Recognition of a DUF551 protein by an antibody Fv

The target is a small DUF551 domain-containing protein from Coprococcus. Its site spans several strands, the edge of a helix and a loop rich in charged side chains.

Target sequence: MSNGWIPTTERLPDQREFIESYVQSAYAAEFLVTIEGADKATTLYYSQTGVWFDEQREPYKVVAWMPLPERYKG

Starting antibody Fv: VH: EVQLVESGGGLVQPGRSLRLSCTASGFDLSDSMMDWVRQAPGKGLEWVAEIASSDQSVHTEYAESVKGRFTISRDDSKSIVYLQMNSLRTEDTALYYCTRIGTTTRNPDDKDKASVWGKGTTVTVSS VL: DIQMTQSPSSVSASVGDRVTITCRASQSVRNGLNWYQQKPGKAPKLLIYKASSLYSGVPSRFSGSGSGTDFTLTISSLQPEDFASYFCQQHFGYPLTFGGGTKVEME

In silico complex, binder last:
Amino acid sequence: MSNGWIPTTERLPDQREFIESYVQSAYAAEFLVTIEGADKATTLYYSQTGVWFDEQREPYKVVAWMPLPERYKG
Amino acid sequence: EVQLVESGGGLVQPGRSLRLSCTASGFDLSDSMMDWVRQAPGKGLEWVAEIASSDQSVHTEYAESVKGRFTISRDDSKSIVYLQMNSLRTEDTALYYCTRIGTTTRNPDDKDKASVWGKGTTVTVSS
Amino acid sequence: DIQMTQSPSSVSASVGDRVTITCRASQSVRNGLNWYQQKPGKAPKLLIYKASSLYSGVPSRFSGSGSGTDFTLTISSLQPEDFASYFCQQHFGYPLTFGGGTKVEME
């Protein structure tokens, strides 16, 4: 079971998902990701044209993604 | 050794064009986001443009002051990043650096990647 | 745009002094902040990345702190080779922006 994970080989974020996850100051969406070869999930930015990158401007190869959960409310 | 070498600067009149080149060695350009940063004489640093690519697309971003006039591009087979500068203005006069800002942050086996800047190439726009 | 306000614009200091330089971002840049040293006629050199991580080969007298909007570069005991200009740079968001710089000079 994927636990809500979407493999990048299956599909990438669409325009609606991009807009819903958009971080204005980064000019990019933000998703929970699995980086190829990494032991732990993390977050990355996803550019409008399909590049996964971090705050250090390092691009990554991502094997799976999902929307970030809503913040804790309570 | 990781190295960036810029070329193509010169003296040009306003309204003219120049193409800068940045030749990379010692690393795989296709794995990097690459930037142009400029510095006017006696002034601070100003980011100009950034380029990255993935399997699916090429990502570019520009400073507002150059948007529509400058185009960043890359030829990974030649390990070169370009900056095409059209409709040059006197305020574009600067030393232009090519740089890789990226360092290792999330890769599990990573050591620090080299921060690398070229020595710059001078662009002077004057009547 | 995320503005980086760097202060002071210059500082006169002696060898052995503790020097503190600050940057304030107009909105959060998380830890997406670098500090650079630049000497006349030379390209910038990275000192600190991720706000507080010391770049390889940089002396331990350099340290960075802060996150979000308020950042500090500290030189714990100034050495003769540390007289230079220093810049902060955020890379969290486009456009990437630099602080105005701080010139550290001998006095």

Numbering is sequential along each chain and follows no antibody scheme. None of these antibodies has been made or assayed; all structures and binding effects are predictions.

At the start, target R57 lies among heavy M33, heavy E50, light H91 and light Y94, forming a salt bridge with the glutamate. Heavy R106 reaches across the target's strands and pairs with its D54 and E55, while heavy K113 pairs with target E58. Each mutant is made from the running best and compared with it.

Light G32Y: a worse binder, by prediction. The glycine, in CDR-L1, only grazes target E55 and Q56. There may be too little room for a ring, but the mutant has no reliable pose to confirm this, and it is dropped.

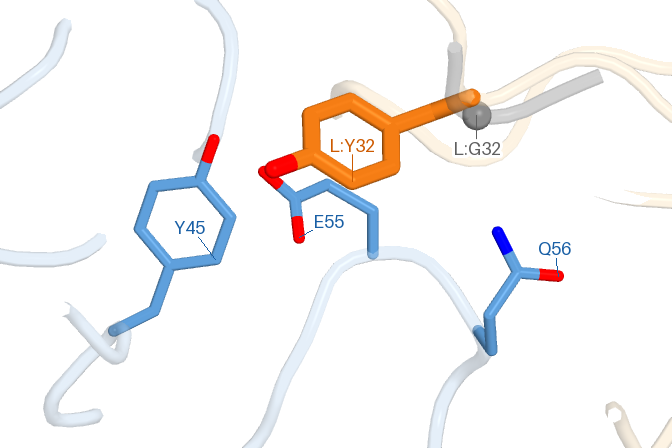
Light G32Y laid onto the earlier pose, with the old residue gray, the new one orange and target Y45, E55 and Q56 blue. In every panel, a dashed line is a polar contact in that particular model; some don't hold up in repeat predictions, and the text doesn't count them.

For heavy N107G with light G32Y, predicted binding is lower. The same tyrosine now accompanies the removal of a CDR-H3 asparagine that rests against target Y60. The pose is again uncertain, so contacts offer no explanation, and the starting design stands.

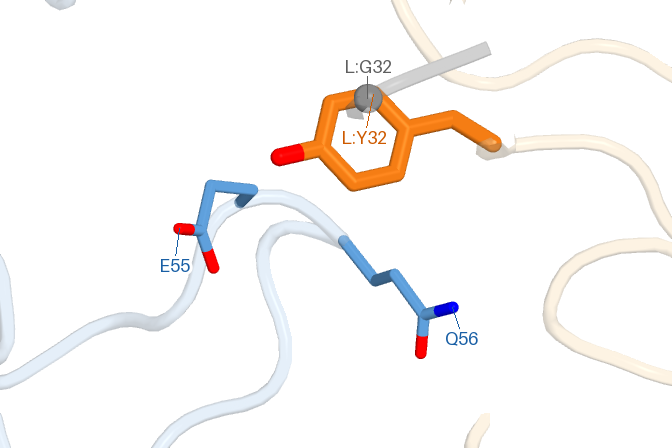
Light G32Y beside target E55 and Q56.

Heavy S32Y and M33I with light Y49Q and Y94E are flagged for a predicted affinity loss. Heavy S32 and light Y49 make little or no contact, but heavy M33 lies against target R57 and P59, and light Y94 touches target Y27 and hydrogen-bonds to R57. Disturbing the arginine's surroundings may be the cost, although the mutant cannot be placed with confidence. None is kept.

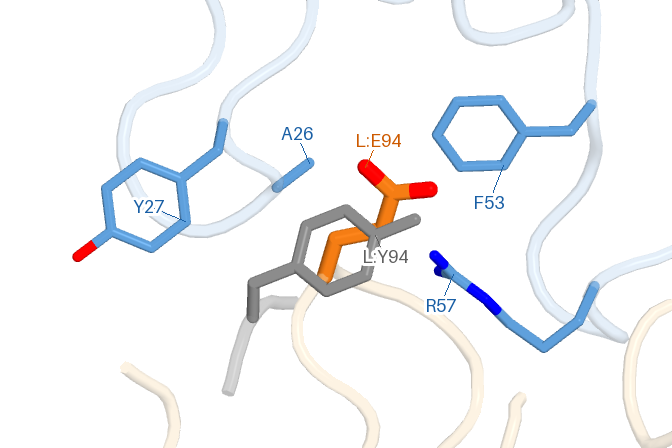
Light Y94E laid onto the earlier pose, with target A26, Y27, F53 and R57.

Heavy M33Q, T105R and N107G with light G32Y: a weaker predicted binder. These alter the methionine beside target R57, two CDR-H3 residues near target Y60 and the CDR-L1 glycine. No dependable pose emerges and no single substitution can be blamed, though light G32Y is unfavorable alone. The start remains the running best.

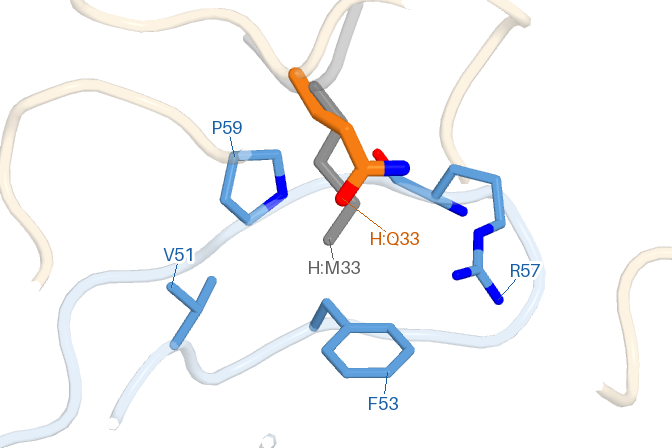
Heavy M33Q laid onto the earlier pose, with target V51, F53, R57 and P59.

For heavy M33Q, E50Q and A52I with light L96F, predicted binding is far higher. In CDR-H2, heavy A52 has no steady contact, whereas isoleucine reaches target V51, F53, R57 and P59, a largely nonpolar patch suited to a branched hydrocarbon. Light F96 presses against target R57, which the leucine only brushes. Both glutamines also lie against that arginine, although heavy 50 gives up its salt bridge and heavy 33 its contact with target P59.

The pose shifts, bringing heavy H59 against target F53 and heavy E61 against target Y27. Closer packing plausibly outweighs the lost charge pair, but the credit belongs to the set. All four substitutions enter the running best.

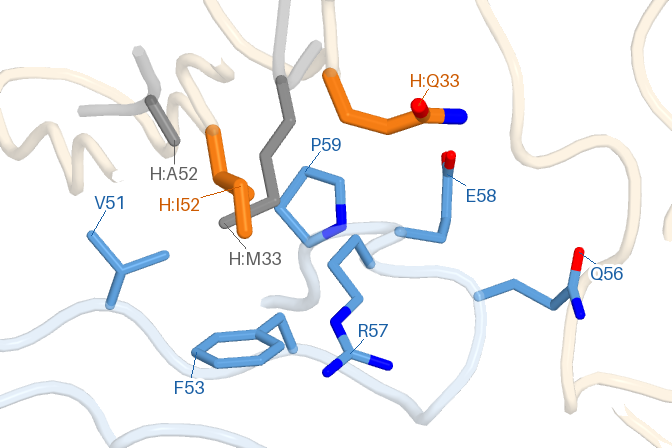
Heavy M33Q and A52I with target V51, F53, R57 and P59.

Heavy I52D and V58Q with light H91S and P95Y draw a flag for a large predicted affinity loss. Heavy V58 bonds through its backbone to target T49, light H91 rests on target Q56, and light P95 has no steady contact. The new pose is unresolved, but a carboxylate on the nonpolar patch under heavy I52 is one likely penalty, since burying a charge strips it of water. The set is discarded.

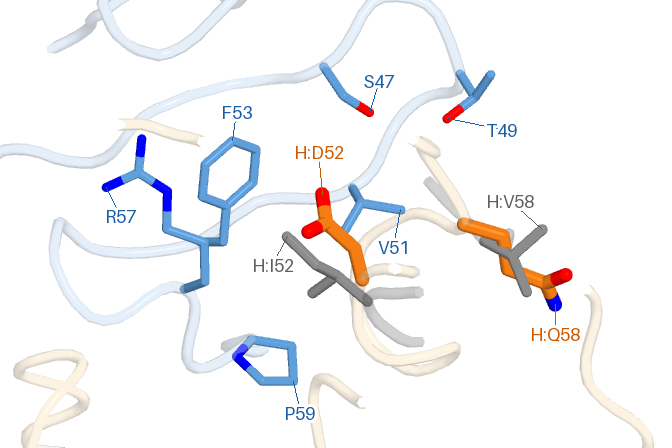
Heavy I52D and V58Q laid onto the earlier pose, with target T49, V51, F53, R57 and P59.

Heavy T103N: essentially no change in predicted binding. This CDR-H3 threonine skims target Q56, and asparagine meets it more fully. The added contact brings no evident benefit, so threonine stays.

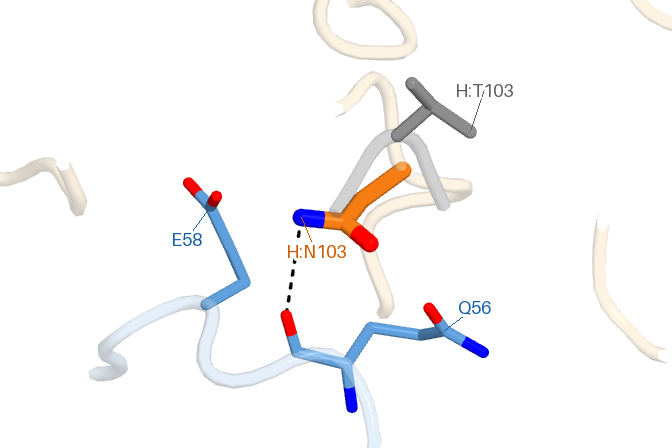
Heavy T103N with target Q56 and E58.

For heavy S57A with I101L, computed binding is higher. The CDR-H2 serine sits loosely by target T49, G50 and V51, while alanine settles against G50. A methyl group may suit the close approach that a glycine allows. Nearby, heavy H59 gains a hydrogen bond to target T49 and loses contact with F53. Neither residue at heavy 101 touches the target steadily, though an indirect contribution is possible. Both substitutions are carried forward.

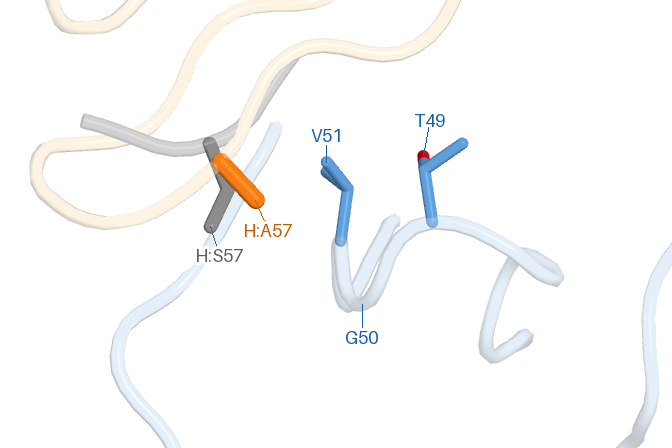
Heavy S57A with target T49, G50 and V51.

Heavy H59T is flagged for a predicted affinity gain. Threonine keeps this CDR-H2 position against target S47 and V51 but gives up the hydrogen bond to T49. In CDR-H3, heavy T103 now bonds to target Q56 through its side chain in place of its backbone, heavy T104 meets target E58, and the backbone of heavy T105 bonds to target D54. The smaller residue may let that loop seat better. This mutant becomes the running best.

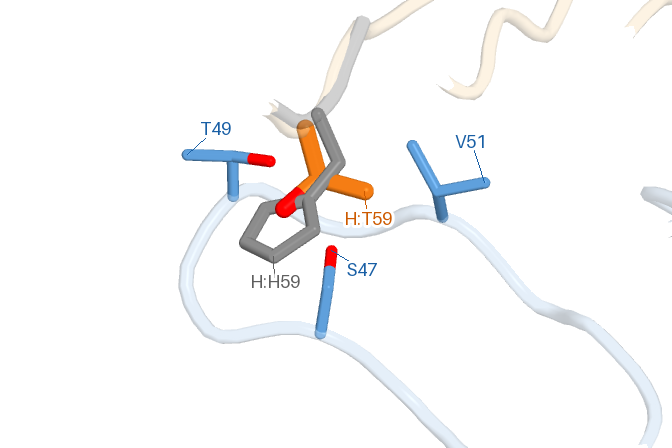
Heavy H59T with target S47, T49 and V51.

Heavy R106L: a poorer binder in the prediction. The arginine lies along target I35, T42, L44 and Y60, hydrogen-bonds to T42 and T43, and forms a salt bridge with E55. Leucine keeps only the packing against target Y60, and heavy T103 and T105 lose hydrogen bonds too. This surface appears to need both the reach and the charged tip of arginine, which is retained.

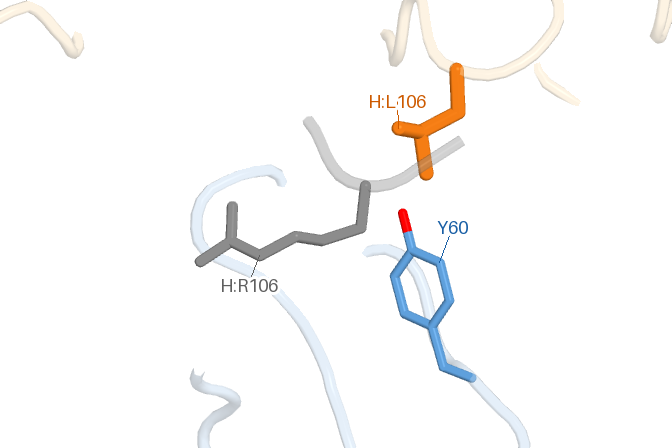
Heavy R106L beside target Y60, with the old binder laid onto the new pose.

For heavy S32M, S54R, V58L and K113H, expected binding is far lower. The serines, which brush target P59 and V51 respectively, become much larger, and the valine whose backbone bonds to target T49 is replaced. Histidine, mostly neutral, is unlikely to preserve the lysine's salt bridge with target E58. Without a trustworthy pose, crowding and lost charge remain conjectures. The running best is unchanged.

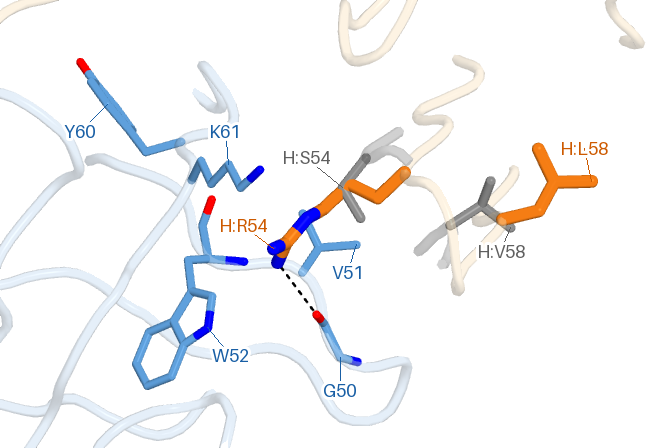
Heavy S54R and V58L with target G50, V51, W52, Y60 and K61.

Heavy Q50F, I52L and T104Q with light H91S raise a flag for a steep predicted fall in affinity. Heavy T104 contacts target E58, and the other three original residues all engage target R57. Reshaping so much of that enclosure may spoil its fit, but the new contacts cannot be established. Nothing is carried forward.

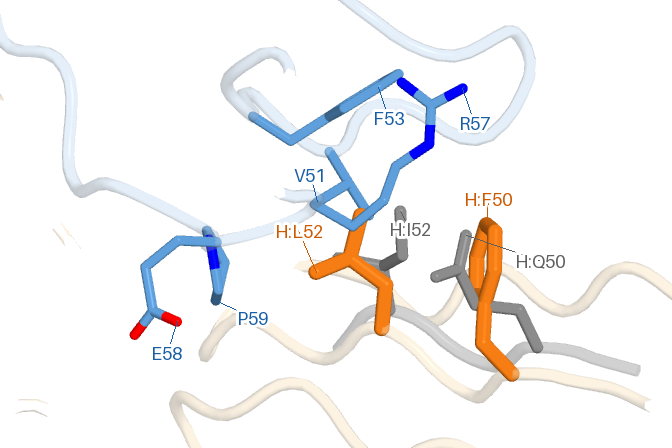
Heavy I52L and Q50F with target V51, F53, R57, E58 and P59.

Heavy A57Q with light F96W: a far worse binder, as modelled. Glutamine loses the alanine's close contact with target G50, while tryptophan still lies against target R57 as phenylalanine does. Either larger side chain could be a poor fit, and this mutant does not separate them. Both are rejected.

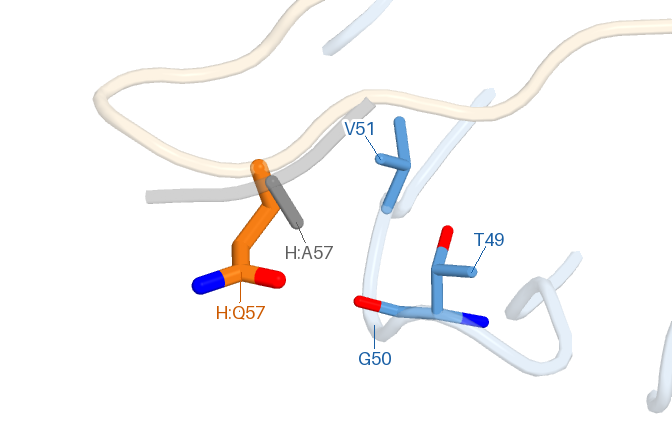
Heavy A57Q with target T49, G50 and V51.

For heavy D31N, T59H, L101R and N107G, modelled binding is much lower. Two marginal positions gain polar partners: heavy N31 hydrogen-bonds to target K61, and heavy R101 pairs with target E58. However, heavy 59 loses target S47, heavy 107 trades a faint contact with target Y60 for one with G37, and heavy T105 no longer rests on target Q56. Undoing the favorable heavy H59T probably contributes, and the new polar pairs do not rescue the set, which is dropped.

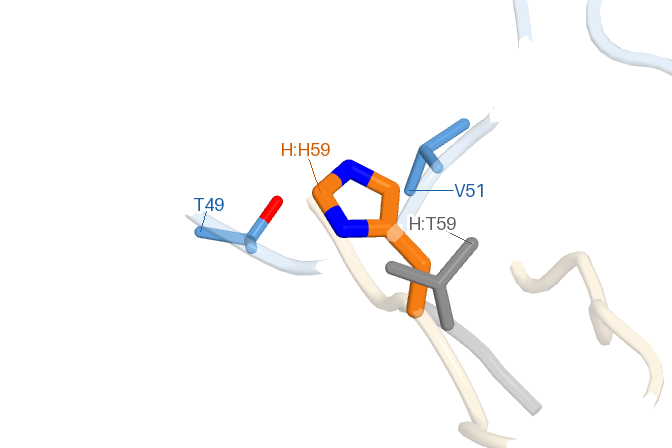
Heavy T59H with target T49 and V51, the old binder laid onto the new pose.

Heavy T103Y is flagged for a large loss of predicted affinity. The threonine's side-chain hydrogen bond to target Q56 gives way to one from the tyrosine's backbone. Heavy T105 loses its bonds to target D54, and heavy R106 leaves target I35, although heavy R100 gains a salt bridge to target E58 and light H91 a bond to target Q56. Since asparagine is tolerated here in an earlier design, the ring's bulk probably unsettles CDR-H3. Threonine is kept.

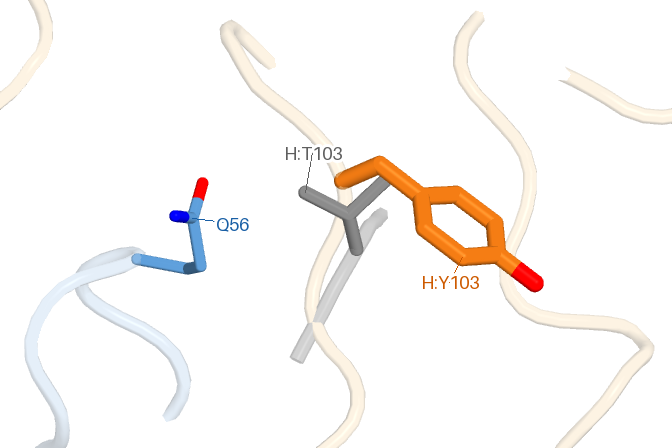
Heavy T103Y beside target Q56.

Light K50N: a worse predicted binder. The CDR-L2 lysine hardly reaches target Q56, whereas asparagine hydrogen-bonds to it. Meanwhile heavy T103 loses its own bond to that glutamine, and heavy T105 loses bonds to target D54 and E55. The new bond seems to compete with a more valuable network, and lysine stays.

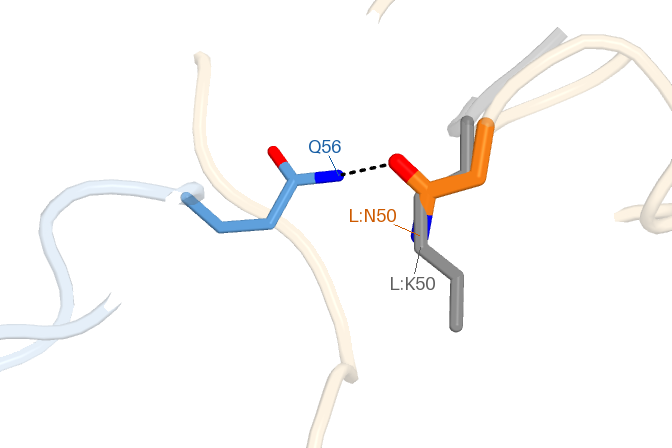
Light K50N beside target Q56.

For heavy S53I, L101E and R106K with light K50D, predicted binding is far lower. Heavy 53 and 101 remain at the margins. Lysine at heavy 106 conserves the charge but only grazes target Y60, plausibly because it lacks arginine's broad array of hydrogen-bond donors. Light D50 bonds to target Q56, as asparagine does, and heavy T103 and T105 again lose bonds as the pose shifts. The loss cannot be apportioned, and the mutant is set aside.

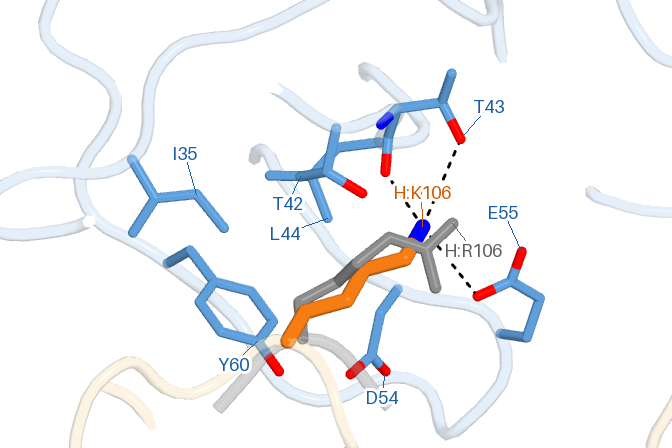
Heavy R106K with target I35, T42, T43, L44, D54, E55 and Y60.

The best design overall carries heavy M33Q, E50Q, A52I, S57A, H59T and I101L with light L96F. It is predicted to bind far better than the start, and its interface is modelled with confidence.

Final sequence: VH: EVQLVESGGGLVQPGRSLRLSCTASGFDLSDSQMDWVRQAPGKGLEWVAQIISSDQAVTTEYAESVKGRFTISRDDSKSIVYLQMNSLRTEDTALYYCTRLGTTTRNPDDKDKASVWGKGTTVTVSS VL: DIQMTQSPSSVSASVGDRVTITCRASQSVRNGLNWYQQKPGKAPKLLIYKASSLYSGVPSRFSGSGSGTDFTLTISSLQPEDFASYFCQQHFGYPFTFGGGTKVEME

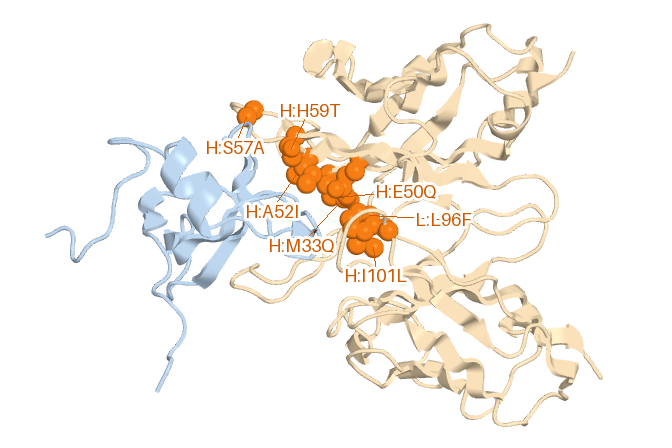
The final complex, with the target pale blue, the binder pale orange and side chains that differ from the start as orange spheres.

The predictions favor a binder that encloses target R57 with neutral and aromatic side chains: glutamines at heavy 33 and 50, with light Y94 and F96, supported by backbone bonds from light H91 and F92. A salt bridge to this arginine appears dispensable. Alongside, they favor a branched hydrophobe at heavy 52 over target V51, F53 and P59, a small residue at heavy 57, and threonine at heavy 59. Of these preferences, only the last is isolated by a single substitution.

In CDR-H3, they favor arginine at heavy 106 to span the target's strands and reach its E55, and a compact polar residue at heavy 103 for target Q56. The best design also has heavy T105 bonded to target D54 and E55, and heavy K113 paired with target E58. The predictions argue against tyrosine at light 32 or heavy 103, against leucine and probably lysine at heavy 106, and against a rival partner for target Q56 at light 50. On this surface, an added hydrogen bond is a poor bargain when it displaces those that CDR-H3 already makes.